Student: This site mixes greasy and aromatic side chains with exposed backbone and a lysine. How can a binder cover the nonpolar parts while satisfying the polar ones? The target is a bacterial transposase family protein: MNQSLLYHAFGVREGYDYVRTEYHHGTVEFHLAVQSRLLICPHCEGRDVIRRGKRFRRIQTVPIGLKPVFLVTEVPRCQCRQCGQVFEVAPLLPRPMSTTPNG

The starting binder is an 81-residue helical miniprotein: SNHIMKKAEEFLDIILKKYKNKLSRKQIQFAMRKFMEIFLDIMENGKLDEKLVKRVLKKLKKHISPKIAEKMINDLRKFLQ

The predicted pose of the binder on its target:
Amino acid sequence: MNQSLLYHAFGVREGYDYVRTEYHHGTVEFHLAVQSRLLICPHCEGRDVIRRGKRFRRIQTVPIGLKPVFLVTEVPRCQCRQCGQVFEVAPLLPRPMSTTPNG
Amino acid sequence: SNHIMKKAEEFLDIILKKYKNKLSRKQIQFAMRKFMEIFLDIMENGKLDEKLVKRVLKKLKKHISPKIAEKMINDLRKFLQ
Repeated sequence: MNQSLLYHAFGVREGYDYVRTEYHHGTVEFHLAVQSRLLICPHCEGRDVIRRGKRFRRIQTVPIGLKPVFLVTEVPRCQCRQCGQVFEVAPLLPRPMSTTPNG
Repeated sequence: SNHIMKKAEEFLDIILKKYKNKLSRKQIQFAMRKFMEIFLDIMENGKLDEKLVKRVLKKLKKHISPKIAEKMINDLRKFLQ
């Protein structure tokens, strides 16, 4: 899925890459990866960071029709090479976009 | 599954490109979400549901305009066959 489409239709912000869509038992999942430009040390604002693993977060957003929709994004665990701080990169995903059921 | 979702992505890109200078951002988002509803229904049921298309057309007329809504549905029909 094009990144611009995700931003316009489903509120996915810049800095995320679309990986895939999964549809399981009436539920939609948009799988996302985090671009390196979002990996900024919260202590010293340095960008020279090492990825040291990741976990995933499943965040519910506005449904499509009656189908529940989730954004599934990686949450990288990083270590700053400048100050040594270990941190996770919190998702910067927007609140679910309002899609009025009547329109 | 993957082929219908890929078709949905292609069609939503067509809608964005064709109407980005004619509609507000919110109108495009609304339309793209409504067309995604149609494609997800096709994935689930294996065919185009004309009742759903009529409901989507009605909502597009209400929230965008009758003229553009008719054009968008015609675009969908051309895209699917």

Tutor: We can compare mutants, each built on the running best. All structures and binding effects here are inferred by computation, not observed.

Student: Take Glu44Ile with Lys62Gln. In binder helix 2, Glu44 hydrogen-bonds to the target's Tyr23 and forms a salt bridge with its Lys67. Lys62, in helix 3, has no lasting contact. Does the mutant hold on as well as before?

Tutor: Yes, about as well, by prediction. Ile44 rests against both target residues, so packing may offset the lost polar bonds. Gln62 makes no lasting contact either. We keep the starting design.

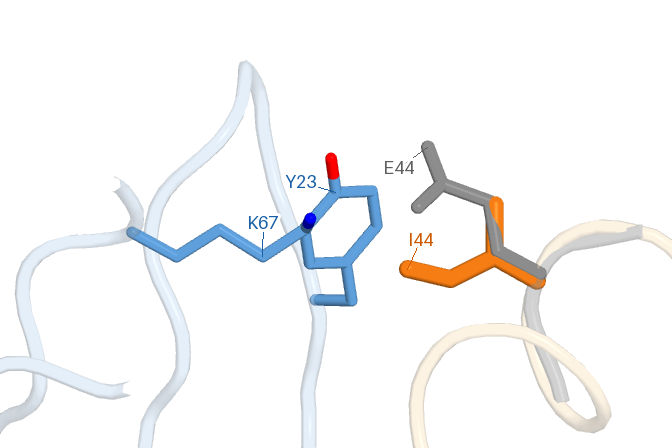
Glu44Ile beside target Tyr23 and Lys67, with the old side chain gray, the new one orange and target residues blue. The close-ups each come from a single predicted structure, whose polar contacts are dashed; only those that persist from model to model count as bonds in the text.

Student: Is Leu16Phe with Glu44Phe worse at binding? Leu16, in helix 1, lies against the target's His8.

Tutor: Yes, it is predicted to be far worse, with no reliable placement on the target. Either ring might crowd the interface.

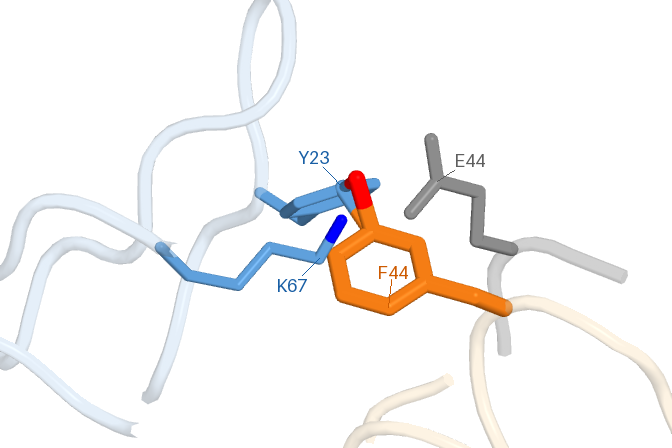
Glu44Phe with target Tyr23 and Lys67.

Student: Arg33, in helix 2, touches the target's Phe10 and Val62 and hydrogen-bonds to the backbone of Val62 and Pro63. Does Arg33Ser bind less well?

Tutor: Yes, less well in the model, and its position is uncertain. Serine is probably too short to cover that patch.

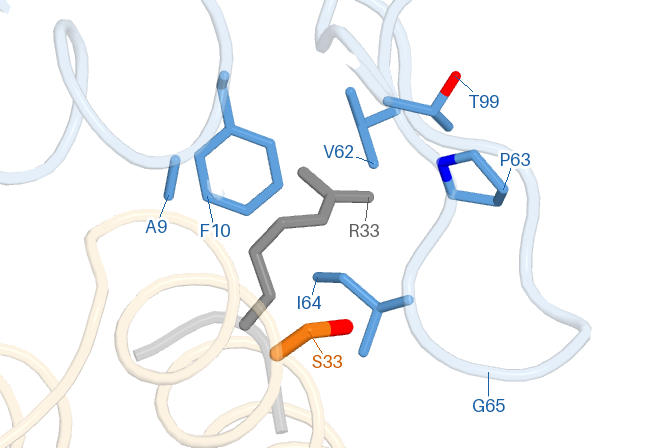
Arg33Ser near target Phe10, Val62 and Pro63.

Student: Does Gln29Trp with Met36Ile hurt? In helix 2, Gln29 touches the target's His8 and Met97 and hydrogen-bonds to the His8 backbone, while Met36 meets the target's Ile64.

Tutor: Yes, predicted binding suffers badly, and no dependable complex emerges. A bulky indole or a stiffer, branched side chain could be responsible.

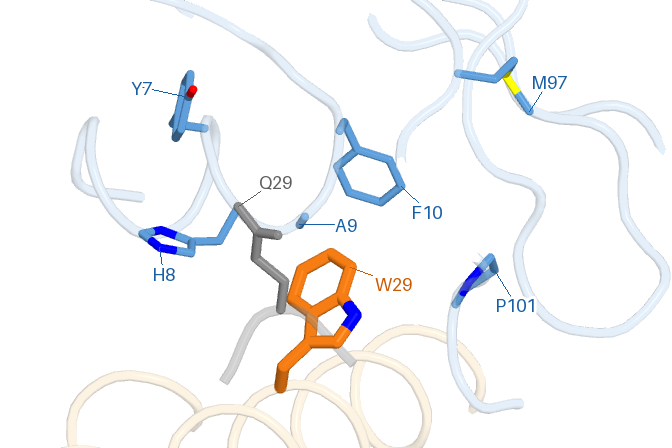
Gln29Trp near target His8 and Met97.

Student: Glu9, in helix 1, touches the target's Met1. With Glu9Tyr and Arg33Glu, which replaces the arginine on the target's Phe10 and Val62, does the binder hold on as well?

Tutor: No, its predicted hold is much weaker, with no trustworthy arrangement. A carboxylate should suit nonpolar groups and backbone carbonyls poorly, though the tyrosine may contribute.

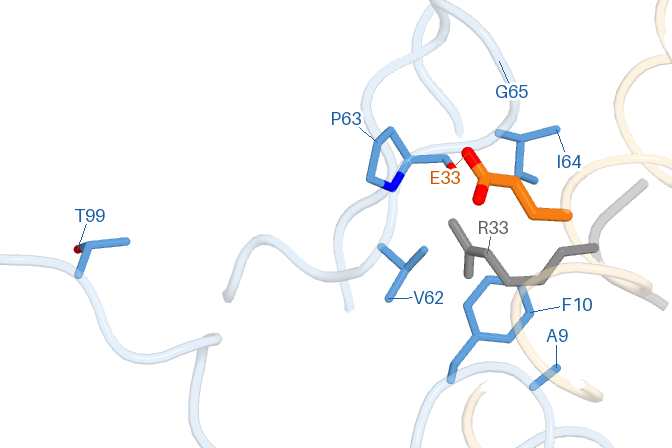
Arg33Glu near target Phe10, Val62 and Pro63.

Student: Is Phe30Arg with Glu37Lys worse? Both are in helix 2, where Phe30 has no persistent target contact and Glu37 touches the target's Gly65.

Tutor: Yes, it is computed to be worse, without a convincing placement. The added positive charge may be unwelcome, or Phe30 may support the binder's fold.

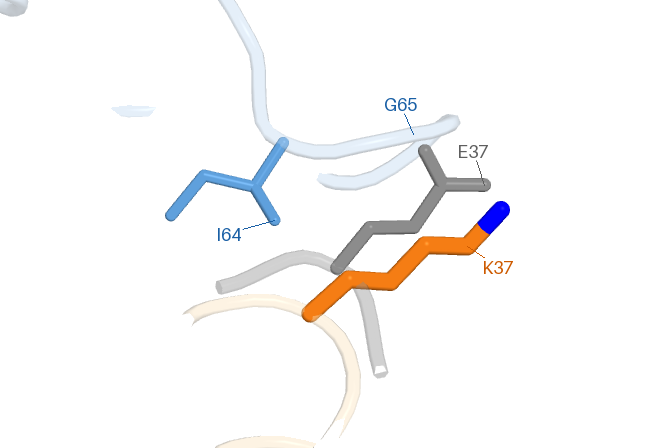
Glu37Lys near target Ile64 and Gly65.

Student: Leu40, in helix 2, sits among the target's Tyr23, Val28, Ile64 and Lys67. Does Leu40Tyr bind less well?

Tutor: Yes, far less well by prediction, and the docking is unresolved. This mostly nonpolar pocket may leave a hydroxyl without a partner.

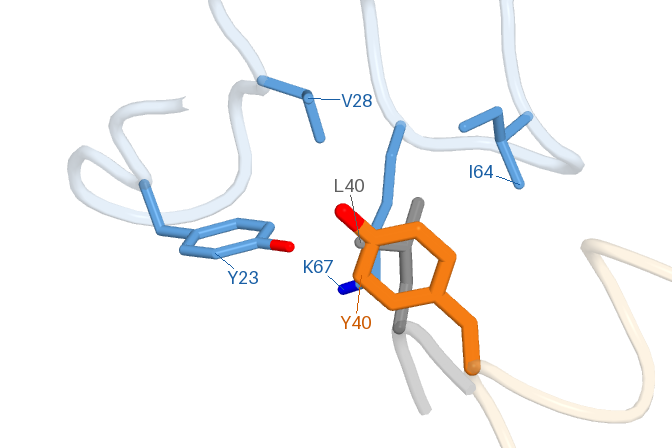
Leu40Tyr with target Tyr23, Val28, Ile64 and Lys67.

Student: Does Glu44Asp hurt, by shortening the side chain that bonds to the target's Tyr23 and Lys67?

Tutor: No, it is predicted to help, and becomes the running best. Asp44 keeps both bonds and also nestles against Tyr23. A shorter chain may make the same bonds with less flexibility to lose.

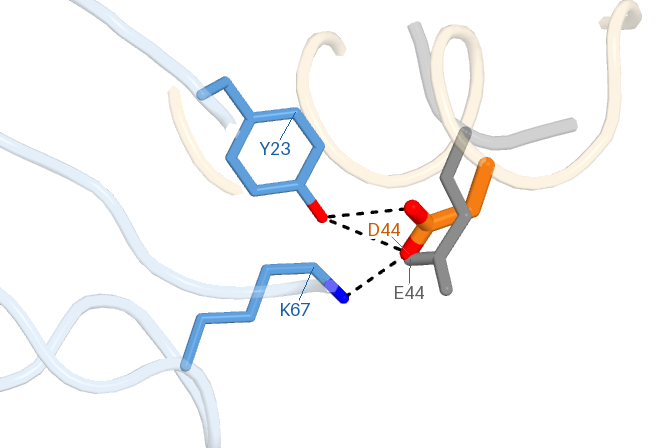
Glu44Asp with target Tyr23 and Lys67.

Student: Now Asp13Met with Arg33Ile. Asp13, in helix 1, has no regular contact, while Arg33 has its packing and backbone bonds around the target's Val62. Is the hold as good?

Tutor: Yes, and even better in the model, so both carry forward. Met13 reaches the target's Leu5. Ile33 gives up the hydrogen bonds but covers the target's Phe10, Val62 and Ile64. Either substitution could help by burying nonpolar surface.

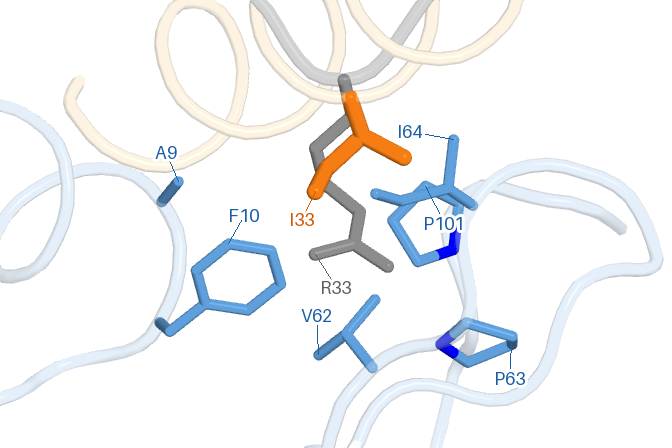
Arg33Ile with target Phe10, Val62 and Ile64.

Student: Is Asp49Ser worse? Asp49 sits in a binder loop with no sustained target contact.

Tutor: No, predicted binding is comparable. Serine makes no such contact either, which probably explains it. The running best stands.

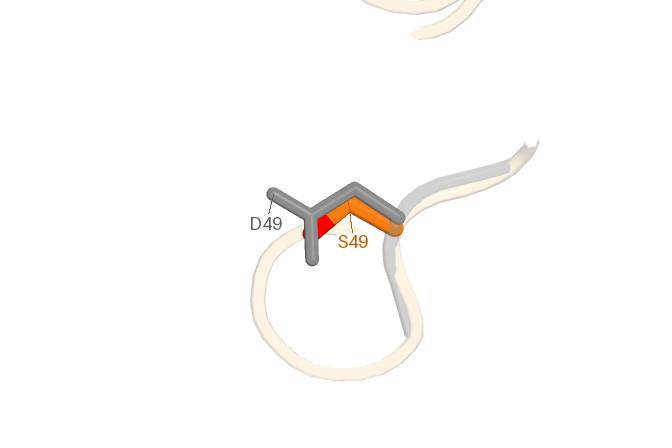
Asp49Ser, with no target residue close enough to draw.

Student: Leu40 now touches the target's Tyr23, Ile64 and Lys67, but no longer Val28. Does Leu40Phe bind less well?

Tutor: No, it is expected to bind better, and we keep it. Phe40 reaches all four, apparently filling the pocket more fully. That points to the hydroxyl as tyrosine's problem, although the binder has since changed elsewhere.

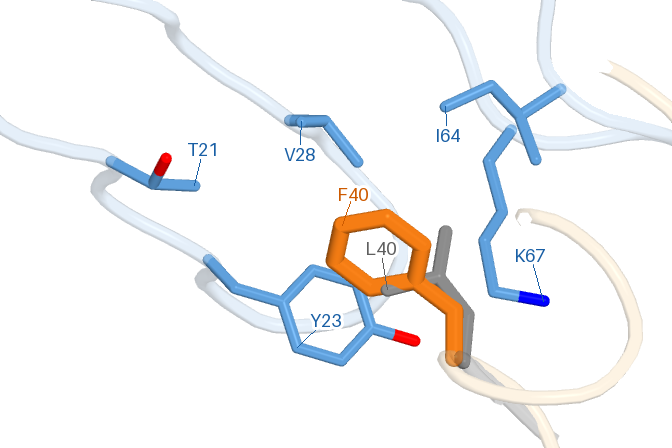
Leu40Phe among target Tyr23, Val28, Ile64 and Lys67.

Student: Does Leu16Lys with Phe30Tyr hurt? Leu16 leans on the target's His8, and Phe30 has no stable contact.

Tutor: Yes, severely, according to the prediction. The binder shifts, Lys16 meets the target's Leu5 instead, and Tyr30 only grazes its Pro101. Binder Leu12 loses Leu5. A charge may disrupt this nonpolar face, but the substitutions cannot be separated.

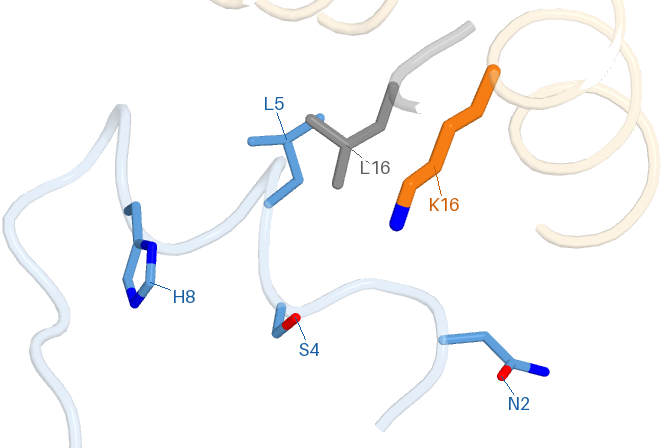
Leu16Lys near target Leu5 and His8.

Student: What about Phe40Leu with Met43Ala? Phe40 fills its pocket, and Met43, a turn along, touches the target's Tyr23. Does the mutant hold on as well?

Tutor: No, the modelled hold is far weaker. Leu40 misses the target's Val28, and Ala43 loses Tyr23. This undoes the earlier gain at 40, and uncovering Tyr23 probably adds to the cost.

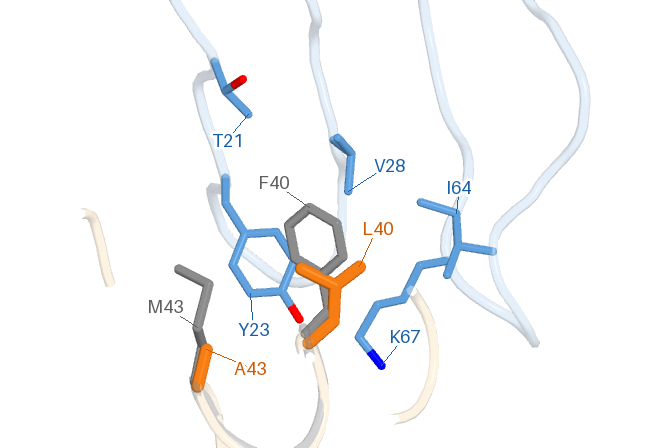
Phe40Leu and Met43Ala near target Tyr23, Val28 and Ile64.

Student: Glu9 now touches the target's Met1 and Leu5 and hydrogen-bonds to its Asn2. Is Glu9Leu worse?

Tutor: Yes, far worse by computation. Leu9 merely brushes the target's Leu5 and Tyr18, and binder Met36 loses Met1. The target's N-terminus seems to need a polar partner here.

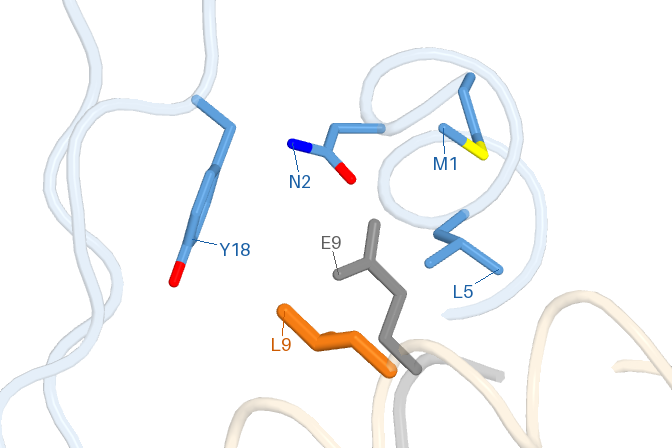
Glu9Leu near target Met1, Asn2, Leu5 and Tyr18.

Student: Does Glu9Ser with Lys34Ser bind less well? Glu9 has those same contacts, and Lys34, in helix 2, skims the target's Gly103.

Tutor: No, it is predicted to bind better, and both stay. Ser9 hydrogen-bonds to the backbone of the target's Met1, while Ser34 has no lasting contact. Binder Glu37 gains the target's Ile64, and Phe40 its Thr21. A small polar residue at 9 may allow closer seating, though Ser34 could share the credit.

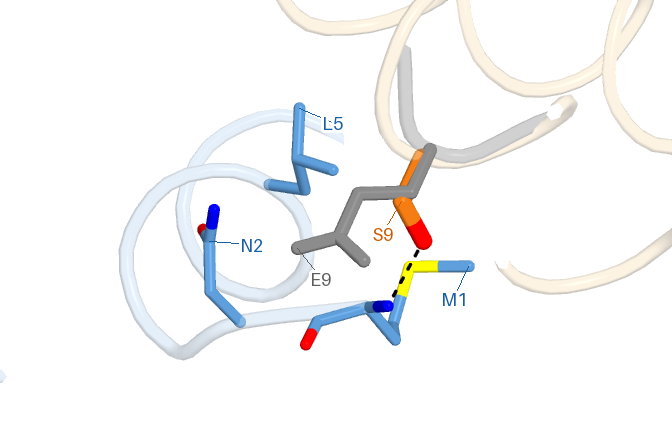
Glu9Ser beside target Met1, Asn2 and Leu5.

Student: Ile33 covers the target's Phe10, Val62 and Ile64. Does Ile33Ser hurt?

Tutor: Yes, the predicted loss is large. Ser33 makes only glancing contact with the target's Pro63, Ile64 and Gly65. Serine has now fallen behind both arginine and isoleucine, suggesting this patch needs nonpolar bulk.

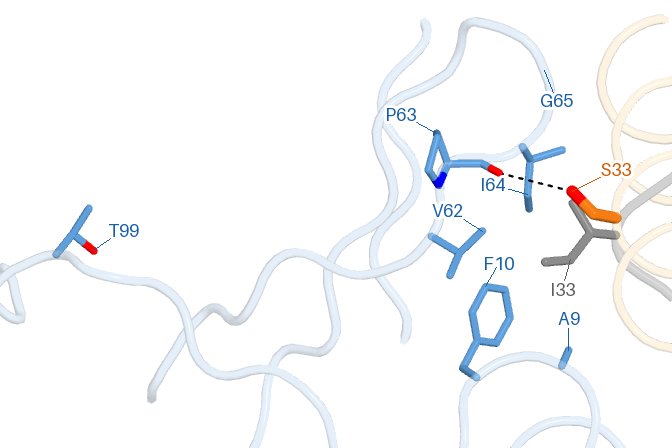
Ile33Ser near target Phe10, Val62, Pro63 and Ile64.

Student: Leu12, in helix 1, touches the target's Met1 and Leu5, and Ile33 has its three partners. Does Leu12Ile with Ile33Leu hold on as well?

Tutor: No, much less well in the model. Ile12 loses Met1, Leu33 loses Ile64, and binder Met13 and Met36 lose the target's Leu5 and Phe10, respectively. These are isomer swaps, so shape presumably matters at one or both positions.

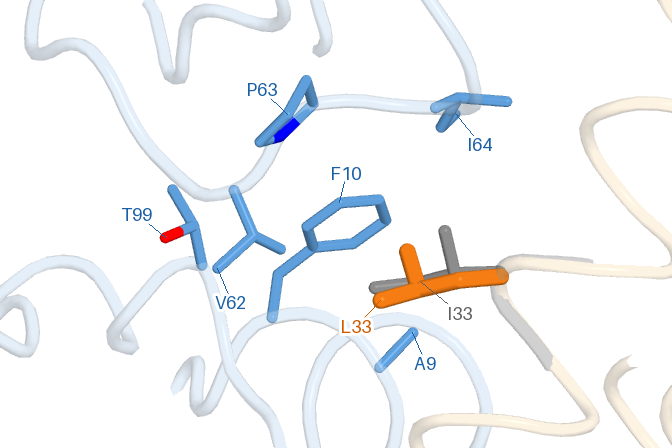
Ile33Leu near target Phe10, Val62 and Ile64.

Student: Is Gln29Tyr with Phe40Glu worse? Gln29 now touches the target's Ala9 and hydrogen-bonds to its backbone, while Phe40 occupies the pocket between the target's Tyr23 and Ile64.

Tutor: Yes, it is predicted to be far worse, with no credible bound arrangement. Burying a carboxylate should be costly, and the ring at 29 may also interfere.

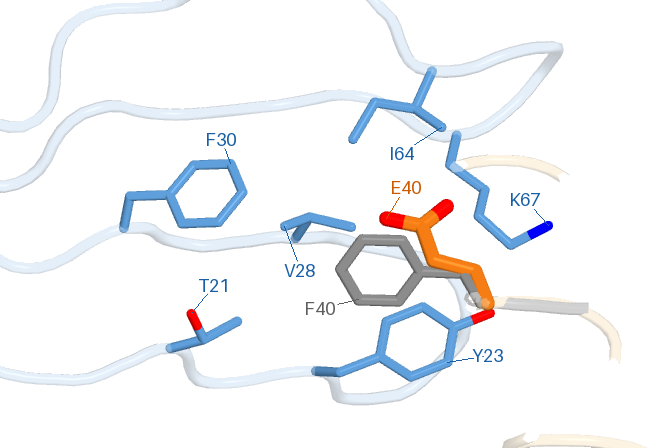
Phe40Glu, laid onto the earlier pose, with target Tyr23, Val28, Ile64 and Lys67.

Student: Which design comes out best overall?

Tutor: The one carrying Glu9Ser, Asp13Met, Arg33Ile, Lys34Ser, Leu40Phe and Glu44Asp. Its predicted binding is far better than the start's, and its interface is modelled with confidence: SNHIMKKASEFLMIILKKYKNKLSRKQIQFAMISFMEIFFDIMDNGKLDEKLVKRVLKKLKKHISPKIAEKMINDLRKFLQ

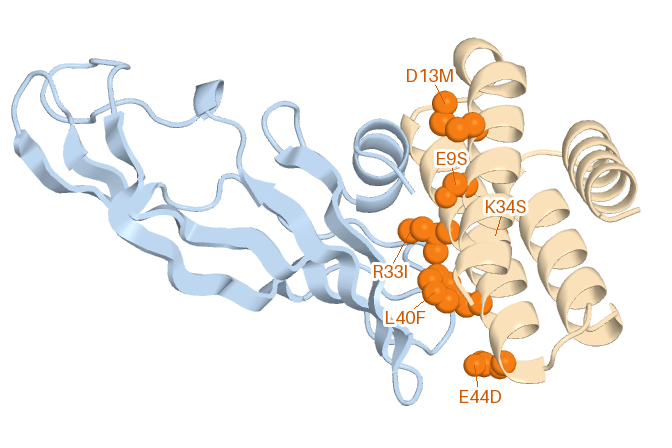
The final complex, with the target pale blue, the binder pale orange and the changed side chains as orange spheres.

Student: So what does this target want?

Tutor: The predictions favor a closely fitted nonpolar stripe along binder helix 2. Ile33 and Met36 cover the target's Phe10 and Ile64, Phe40 fills the pocket formed by its Thr21, Tyr23, Val28, Ile64 and Lys67, and Met43 lies on Tyr23. From helix 1, Leu12, Met13 and Leu16 cover the target's Met1, Leu5 and His8.

They also favor polar partners around that core: Ser9 for the target's Met1 backbone, Gln29 for its Ala9 backbone, and Asp44 for its Tyr23 and Lys67.

They disfavor serine at binder position 33, tyrosine at 40 and leucine at 9. Less certainly, since these came in pairs, they argue against acids at 33 or 40, rings at 29, a ring or charge at 16, trimming Met43, and exchanging leucine and isoleucine at 12 and 33.